The target was a helix-turn-helix domain protein from Clostridium. Its binding site spanned a strand, a helix and neighbouring loops, and the binder was a 123-residue nanobody (VHH).

Target sequence: MIKERLNELPPLITVKEMAQVLRIERSTANEIIYRENFTIIMLKSRRTRIIKEELINWLENNTAKYKFNG

Starting nanobody: QLQLVESGGGLVQPGGSLRLSCEASGFIVSLNFMGWYRQAPGKQRELVAFISRSGETVYADSVKGRFTISRDNAKNTVYLQMNSLRPEDTAIYYCAKLGGSGGRRSGDGYNYWGKGTPVTVSS

Folding the sequences together gives this model.
């Protein structure tokens, strides 16, 4: 399911990849990142990533707060 | 409190190797996301290597196949093995504790940095 889709992703993922895995809009993914204080990793040239393990842990602890298809 | 102490930098010729060490105190390395960054004069600090709590690693494209991040949990230490060094690898290398509980959202997050260890690659 969501965890299986996440297992195929690299340890640092884009907001787009997060949004695709959760089957939500990018704007919703950005809102979650902001409100839940996800760590933002800045790469060269202002490219950003989030930490996959942080997302997995958050999903395990916060499923009742957010509802996701999949 | 929290402390990160980098060591192992120095002057090395092209093609050479160095192993950087980062001894941590005030937190457990294996329970945190750790990374190495570098900053050359006049350049922005860039991620070089990342290691997750589970031990998965990510590298900057410019260092893939040449650098390896690892850790020794008994010594609470993170390493960066740098092989096949090139003049463009010249920089100050920083160990970083990335993220953490209660961290604030920002471009840099709640990162904690060491003071850095200089590496110079020149003939």
């Amino acid at each position: 399911m969501i965890k299986e889709r996440l297992n195929e992703l690299p340890p640092l993922i884009t907001v787009k990849e997060m949004a695709q895995v959760l089957r939500i809009e990018r704007s919703t993914a950005n809102e979650i990142i902001y409100r839940e204080n996800f760590t933002i990793i800045m790469l060269k040239s202002r490219r950003t990533r989030i930490i996959k393990e942080e997302l997995i842990n958050w999903l395990e602890n916060n499923t009742a707060k957010y509802k996701f298809n999949g | 409190q929290l402390q990160l102490v980098e060591s192992g930098g120095g002057l090395v010729q092209p093609g050479g190797s160095l192993r950087l060490s980062c001894e941590a105190s005030g937190f457990i390395v294996s329970l945190n996301f750790m990374g190495w960054y570098r900053q050359a004069p006049g350049k922005q600090r860039e991620l070089v290597a990342f290691i997750s709590r589970s031990g998965e690693t990510v590298y900057a494209d410019s260092v893939k196949g040449r650098f390896t991040i690892s850790r020794d949990n008994a010594k609470n230490t993170v390493y960066l093995q740098m092989n096949s060094l090139r003049p463009e690898d010249t920089a100050i290398y920083y160990c970083a504790k990335l993220g953490g509980s209660g961290g604030r959202r920002s471009g840099d997050g709640y990162n904690y940095w060491g003071k850095g260890t200089p590496v110079t690659v020149s003939s």

Residues are numbered sequentially along each chain, not by an antibody scheme. All structures and effects on binding were computed, not measured.

The site combined hydrophobic residues (Pro11, Leu12, Ile40, Ile41, Leu43, Ile51) with a charged helical stretch (Lys52, Glu53, Glu54). The starting nanobody met it through Phe33 of CDR1, framework Leu47, Leu98 of CDR3, and Phe50, Arg53, Ser54, Glu56 and Val58 of CDR2.

## Round 1: p.Val58Asp and p.Ser101Glu

Together, p.Val58Asp and p.Ser101Glu were predicted to boost binding, and the variant became the working design. Val58 had rested against target Pro11 and Leu12, whereas Asp58 kept only Pro11. CDR3 position 101 made no lasting contact in either form. Elsewhere, binder Phe33 reached target Glu54, Phe50 reached target Pro11, and Glu56 formed a salt bridge with target Lys52. These additions may explain the gain, though neither mutation could be credited alone.

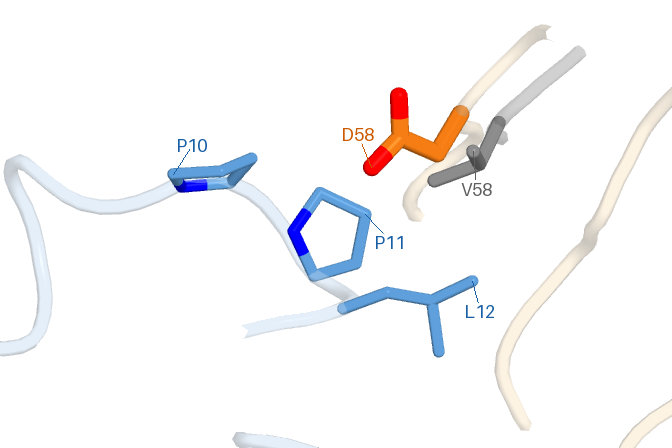
The p.Val58Asp mutation, with the old side chain gray, the new one orange, and target Pro10, Pro11 and Leu12 blue. Dashes in these pictures mark polar contacts in a single prediction; the text follows the consensus of the predictions, so the two can differ.

## Round 2: p.Phe33His and p.Asp108Gly

The pair p.Phe33His and p.Asp108Gly was predicted to be tolerated, without benefit, and was not kept. Histidine preserved the ring's packing against target Ile51 and Glu53 but lost Glu54, and binder Arg105 left target Tyr34. CDR3 position 108 had no stable partner before or after. A smaller, more polar ring apparently sufficed at position 33.

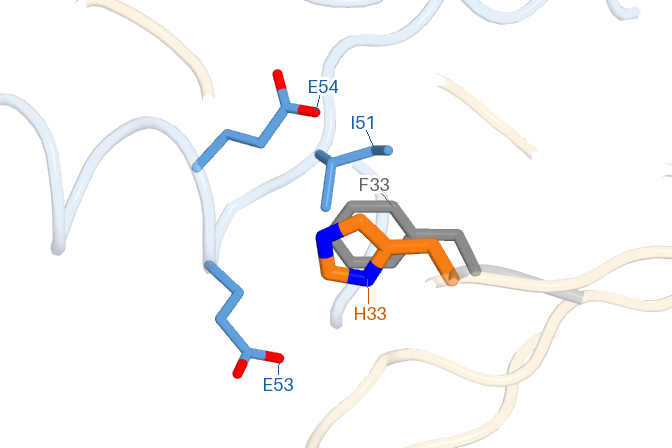
The p.Phe33His mutation beside target Ile51, Glu53 and Glu54.

## Round 3: p.Ile28Thr

With p.Ile28Thr the modelled interaction got stronger, and the mutation was carried forward. Neither residue at this CDR1 position engaged the target consistently, so the contacts did not explain the improvement.

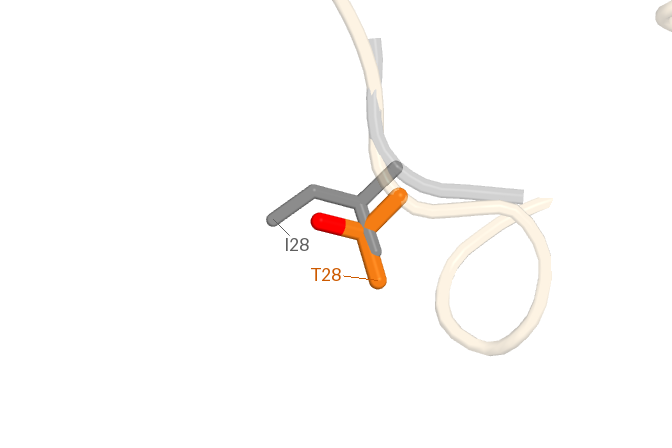
The p.Ile28Thr mutation, with no target residue near enough to draw.

## Round 4: p.Leu98Ile

The CDR3 mutation p.Leu98Ile was predicted to be advantageous and joined the working design. Both isomers lay against target Ile41, which binder Phe50 now reached too. Hydrogen bonds were lost between the backbones of binder Leu47 and target Leu43, and between the binder's Ser54 side chain and target Glu53. Branching closer to the backbone may have improved the hydrophobic fit enough to outweigh those losses.

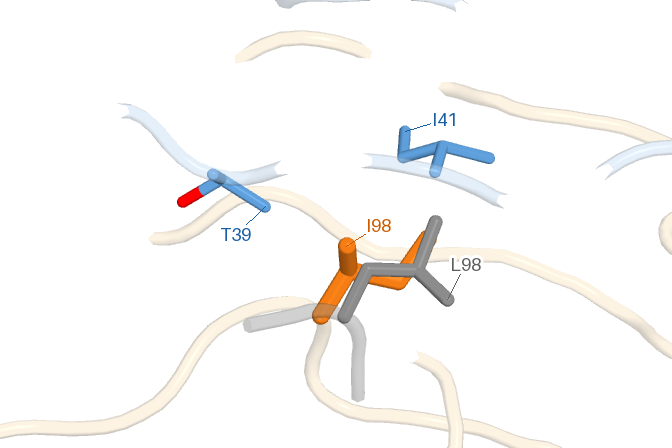
The p.Leu98Ile mutation with target Thr39 and Ile41.

## Round 5: p.Glu56Arg

Reversing a charge with p.Glu56Arg was predicted to diminish binding sharply, so glutamate stayed. Arginine still touched target Pro11 but could not pair with Lys52. Binder Arg53 also lost its salt bridge to target Glu53, although Ser54 regained a hydrogen bond there. A positive charge near the lysine probably unsettled both ion pairs.

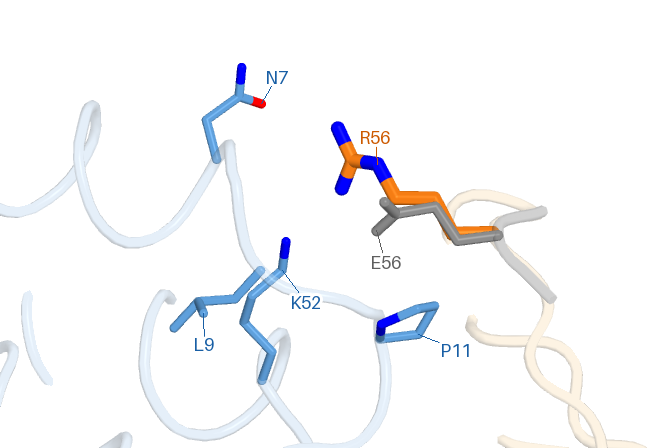
The p.Glu56Arg mutation among target Asn7, Leu9, Pro11 and Lys52.

## Round 6: p.Phe50Arg and p.Ser106Gly

The modelled interaction got far weaker with p.Phe50Arg and p.Ser106Gly, and both were dropped. Phe50 had nestled among target Pro11, Leu12, Ile41 and Ile51, while Ser106 had shared a backbone hydrogen bond with target Ile40. Neither replacement held a contact, and the nanobody docked differently. Arginine's charge likely suited the hydrophobic patch poorly, but the two effects were not separated.

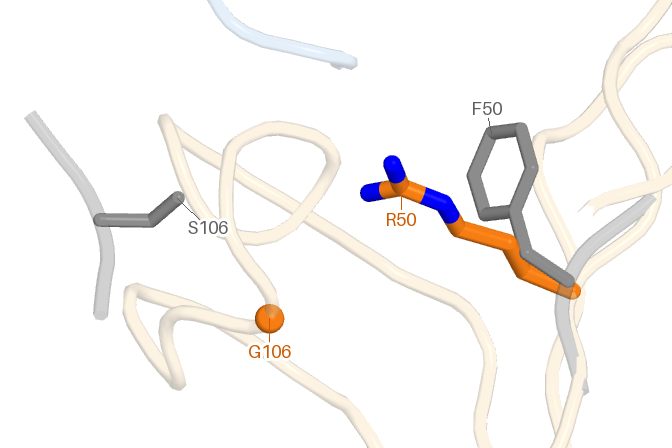
The p.Phe50Arg and p.Ser106Gly mutations, with the old binder laid onto the new pose and no target residue in range.

## Round 7: p.Phe50Lys and p.Arg105Ala

Combining p.Phe50Lys with p.Arg105Ala was predicted to be severely damaging, leaving the working design unchanged. Lys50 retained none of the ring's contacts, Ala105 lost arginine's packing against target Ile40, and the pose again changed. Losing Phe50 was a plausible cause shared with the previous round, though the alanine may have contributed.

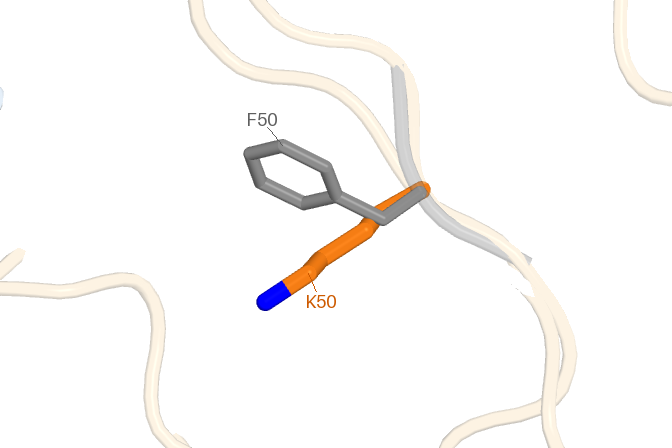
The p.Phe50Lys mutation, with the old binder superimposed on the new pose and no target residue close enough to show.

## Round 8: p.Arg53Tyr

A large loss of binding was predicted for p.Arg53Tyr, which was discarded. Binder Arg53 had held target Glu53 through a salt bridge and a backbone hydrogen bond. Tyrosine instead leaned on that glutamate and hydrogen-bonded to target Asn57. Binder Ser54 gained a hydrogen bond to target Glu53, but binder Glu56 now sat close to the same negative charge. Arginine may therefore have both anchored the loop and offset repulsion between the acids.

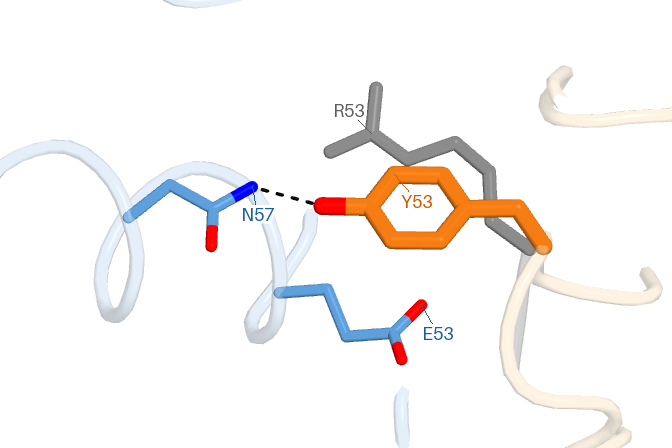
The p.Arg53Tyr mutation facing target Glu53 and Asn57.

## Round 9: p.Phe50Asn

On its own, p.Phe50Asn was predicted to be highly damaging and was rejected. The variant could not be placed reliably on the target, so its contacts were unknown. This round isolated position 50, suggesting that a small polar amide could not replace a broad nonpolar ring.

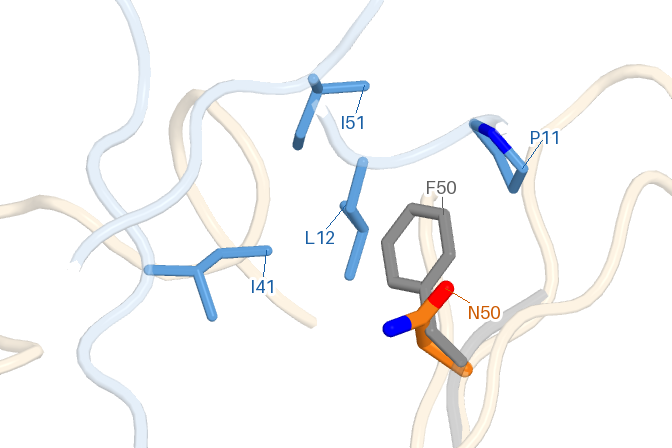
The p.Phe50Asn variant laid onto the earlier pose, with target Pro11, Leu12, Ile41 and Ile51.

## Round 10: p.Arg53His

After p.Arg53His the modelled interaction got much weaker, and arginine was retained. Histidine only grazed target Glu53, making neither the salt bridge nor the backbone hydrogen bond. Like tyrosine, it lacks a dependable positive charge, which probably accounted for both results.

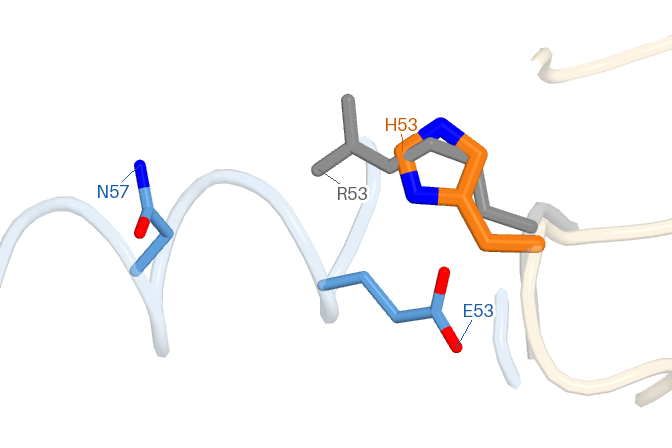
The p.Arg53His mutation near target Glu53 and Asn57.

## Round 11: p.Gly103Arg

In CDR3, p.Gly103Arg was predicted to be neutral and was not adopted. Glycine's backbone hydrogen bond to target Asn37 gave way to a glancing contact, suggesting that this bond contributed little.

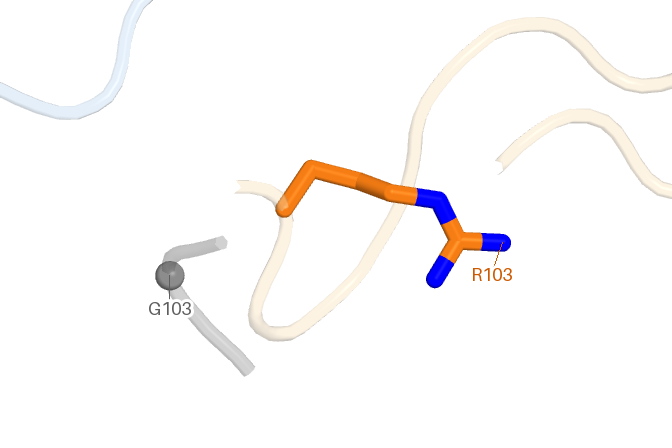
The p.Gly103Arg mutation, with the old binder laid onto the new pose and no target residue within drawing distance.

## Round 12: p.Arg104His

Predicted binding stayed about level with p.Arg104His, so the working design stood. Arg104 had merely brushed target Asn37, and histidine found no regular partner. There seemed to be little to lose here.

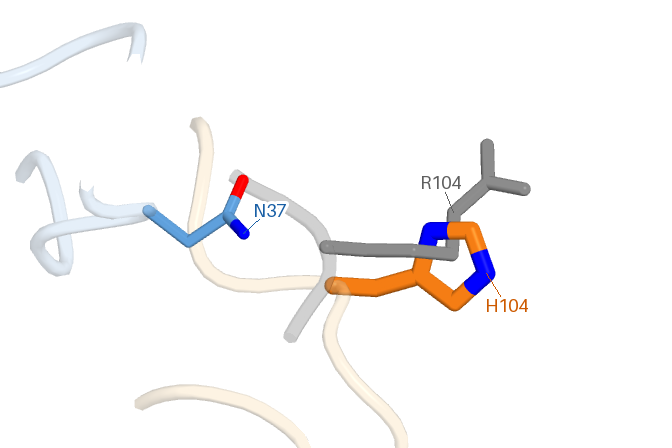
The p.Arg104His mutation with target Asn37.

## Round 13: p.Arg104Asn

At the same position, p.Arg104Asn was predicted to be tolerated but brought no gain and was set aside. Asparagine skimmed target Phe38 and Ile40 as well as Asn37, apparently too lightly to matter.

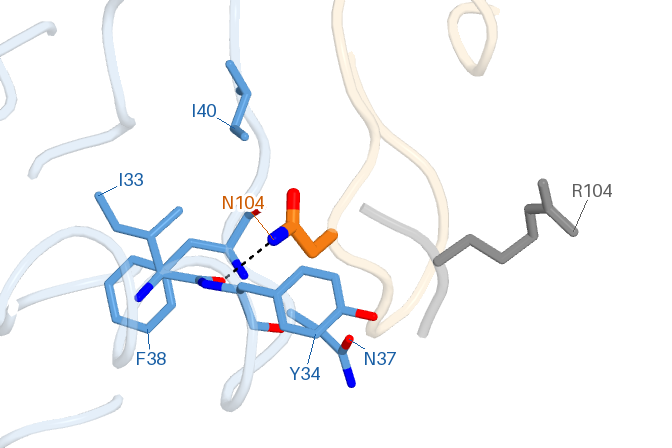
The p.Arg104Asn mutation, with the old binder laid onto the new pose beside target Ile33, Tyr34, Asn37, Phe38 and Ile40.

## Round 14: p.Ser54Tyr

The mutation p.Ser54Tyr was predicted to diminish binding and was not kept. Tyrosine preserved serine's backbone hydrogen bond to target Glu53, packed against that residue and added a hydrogen bond to target Asn57. These contacts did not explain the decline, although the rigid ring may have been awkward to accommodate.

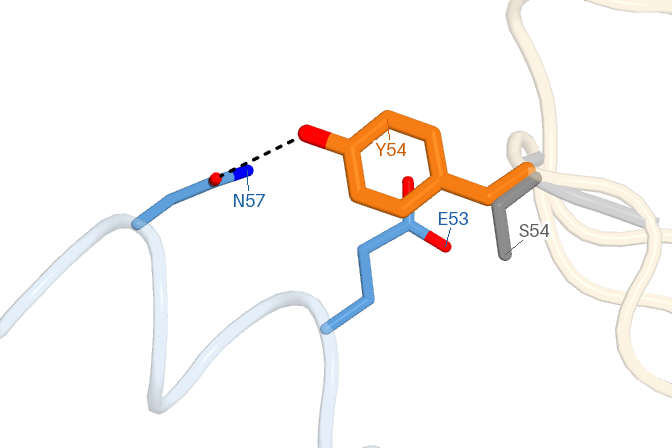
The p.Ser54Tyr mutation next to target Glu53 and Asn57.

## Round 15: p.Ser106Tyr

With p.Ser106Tyr the modelled interaction was essentially as strong as before, and serine stayed. The backbone hydrogen bond to target Ile40 was exchanged for packing against Ile40 and Met42, perhaps an even trade.

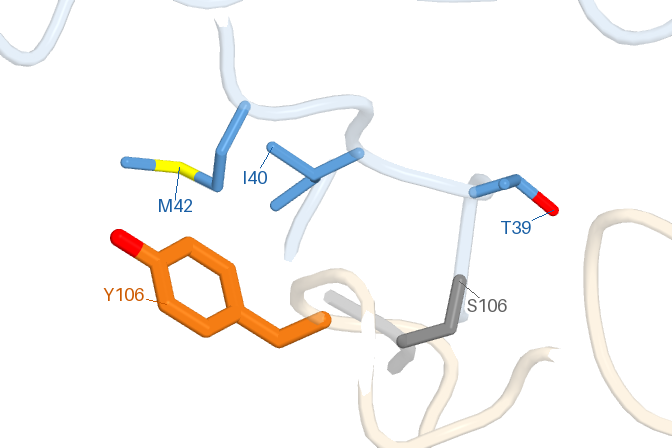
The p.Ser106Tyr mutation alongside target Thr39, Ile40 and Met42.

## Round 16: p.Ser54Arg

The p.Ser54Arg mutation was predicted to make little difference and was not carried forward. Arginine kept the backbone hydrogen bond to target Glu53 and added packing and a salt bridge there. Its flexible chain may have fitted more easily than tyrosine, while offering little to a glutamate already paired with binder Arg53.

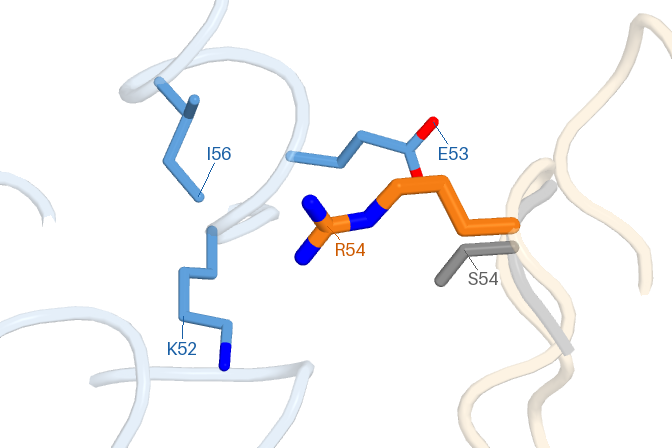
The p.Ser54Arg mutation with target Lys52, Glu53 and Ile56.

## The resulting design

The best design was that of round 4, carrying p.Ile28Thr, p.Val58Asp, p.Leu98Ile and p.Ser101Glu. It was predicted to bind far better than the start, with moderate confidence in the modelled interface.

Final sequence: QLQLVESGGGLVQPGGSLRLSCEASGFTVSLNFMGWYRQAPGKQRELVAFISRSGETDYADSVKGRFTISRDNAKNTVYLQMNSLRPEDTAIYYCAKIGGEGGRRSGDGYNYWGKGTPVTVSS

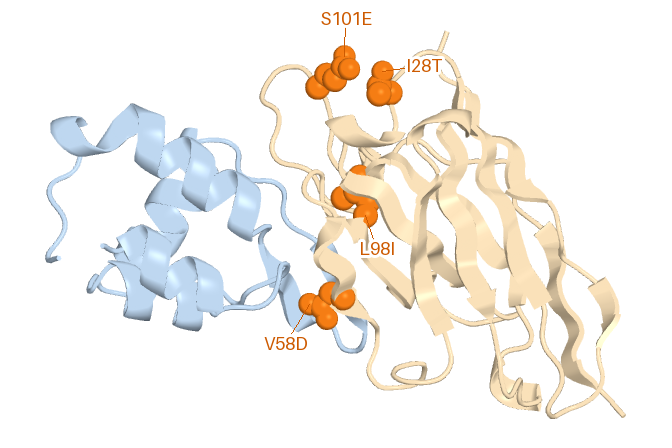
The whole final complex, with the target pale blue, the binder pale orange and side chains that differ from the start as orange spheres.

The predictions favored a hydrophobic centre bordered by complementary charges. Binder Phe50 covered target Pro11, Leu12, Ile41 and Ile51, supported by Ile98 against target Ile41, Leu47 against target Leu43 and a ring at position 33. Around it, they favored a positive Arg53 for target Glu53 and a negative Glu56 for target Lys52. Framework Glu46 also paired with target Lys44, but was never varied. Asp58, which touched target Pro11 and Leu12 in the final model, was tested only alongside Glu101, and Thr28 helped without a lasting contact.

Binder positions 103, 104 and 106 accepted the single substitutions tried, and position 54 suited serine or arginine. By these predictions, the changes to avoid were a polar or charged residue at binder position 50, loss of the positive charge at 53, charge reversal at 56 and tyrosine at 54.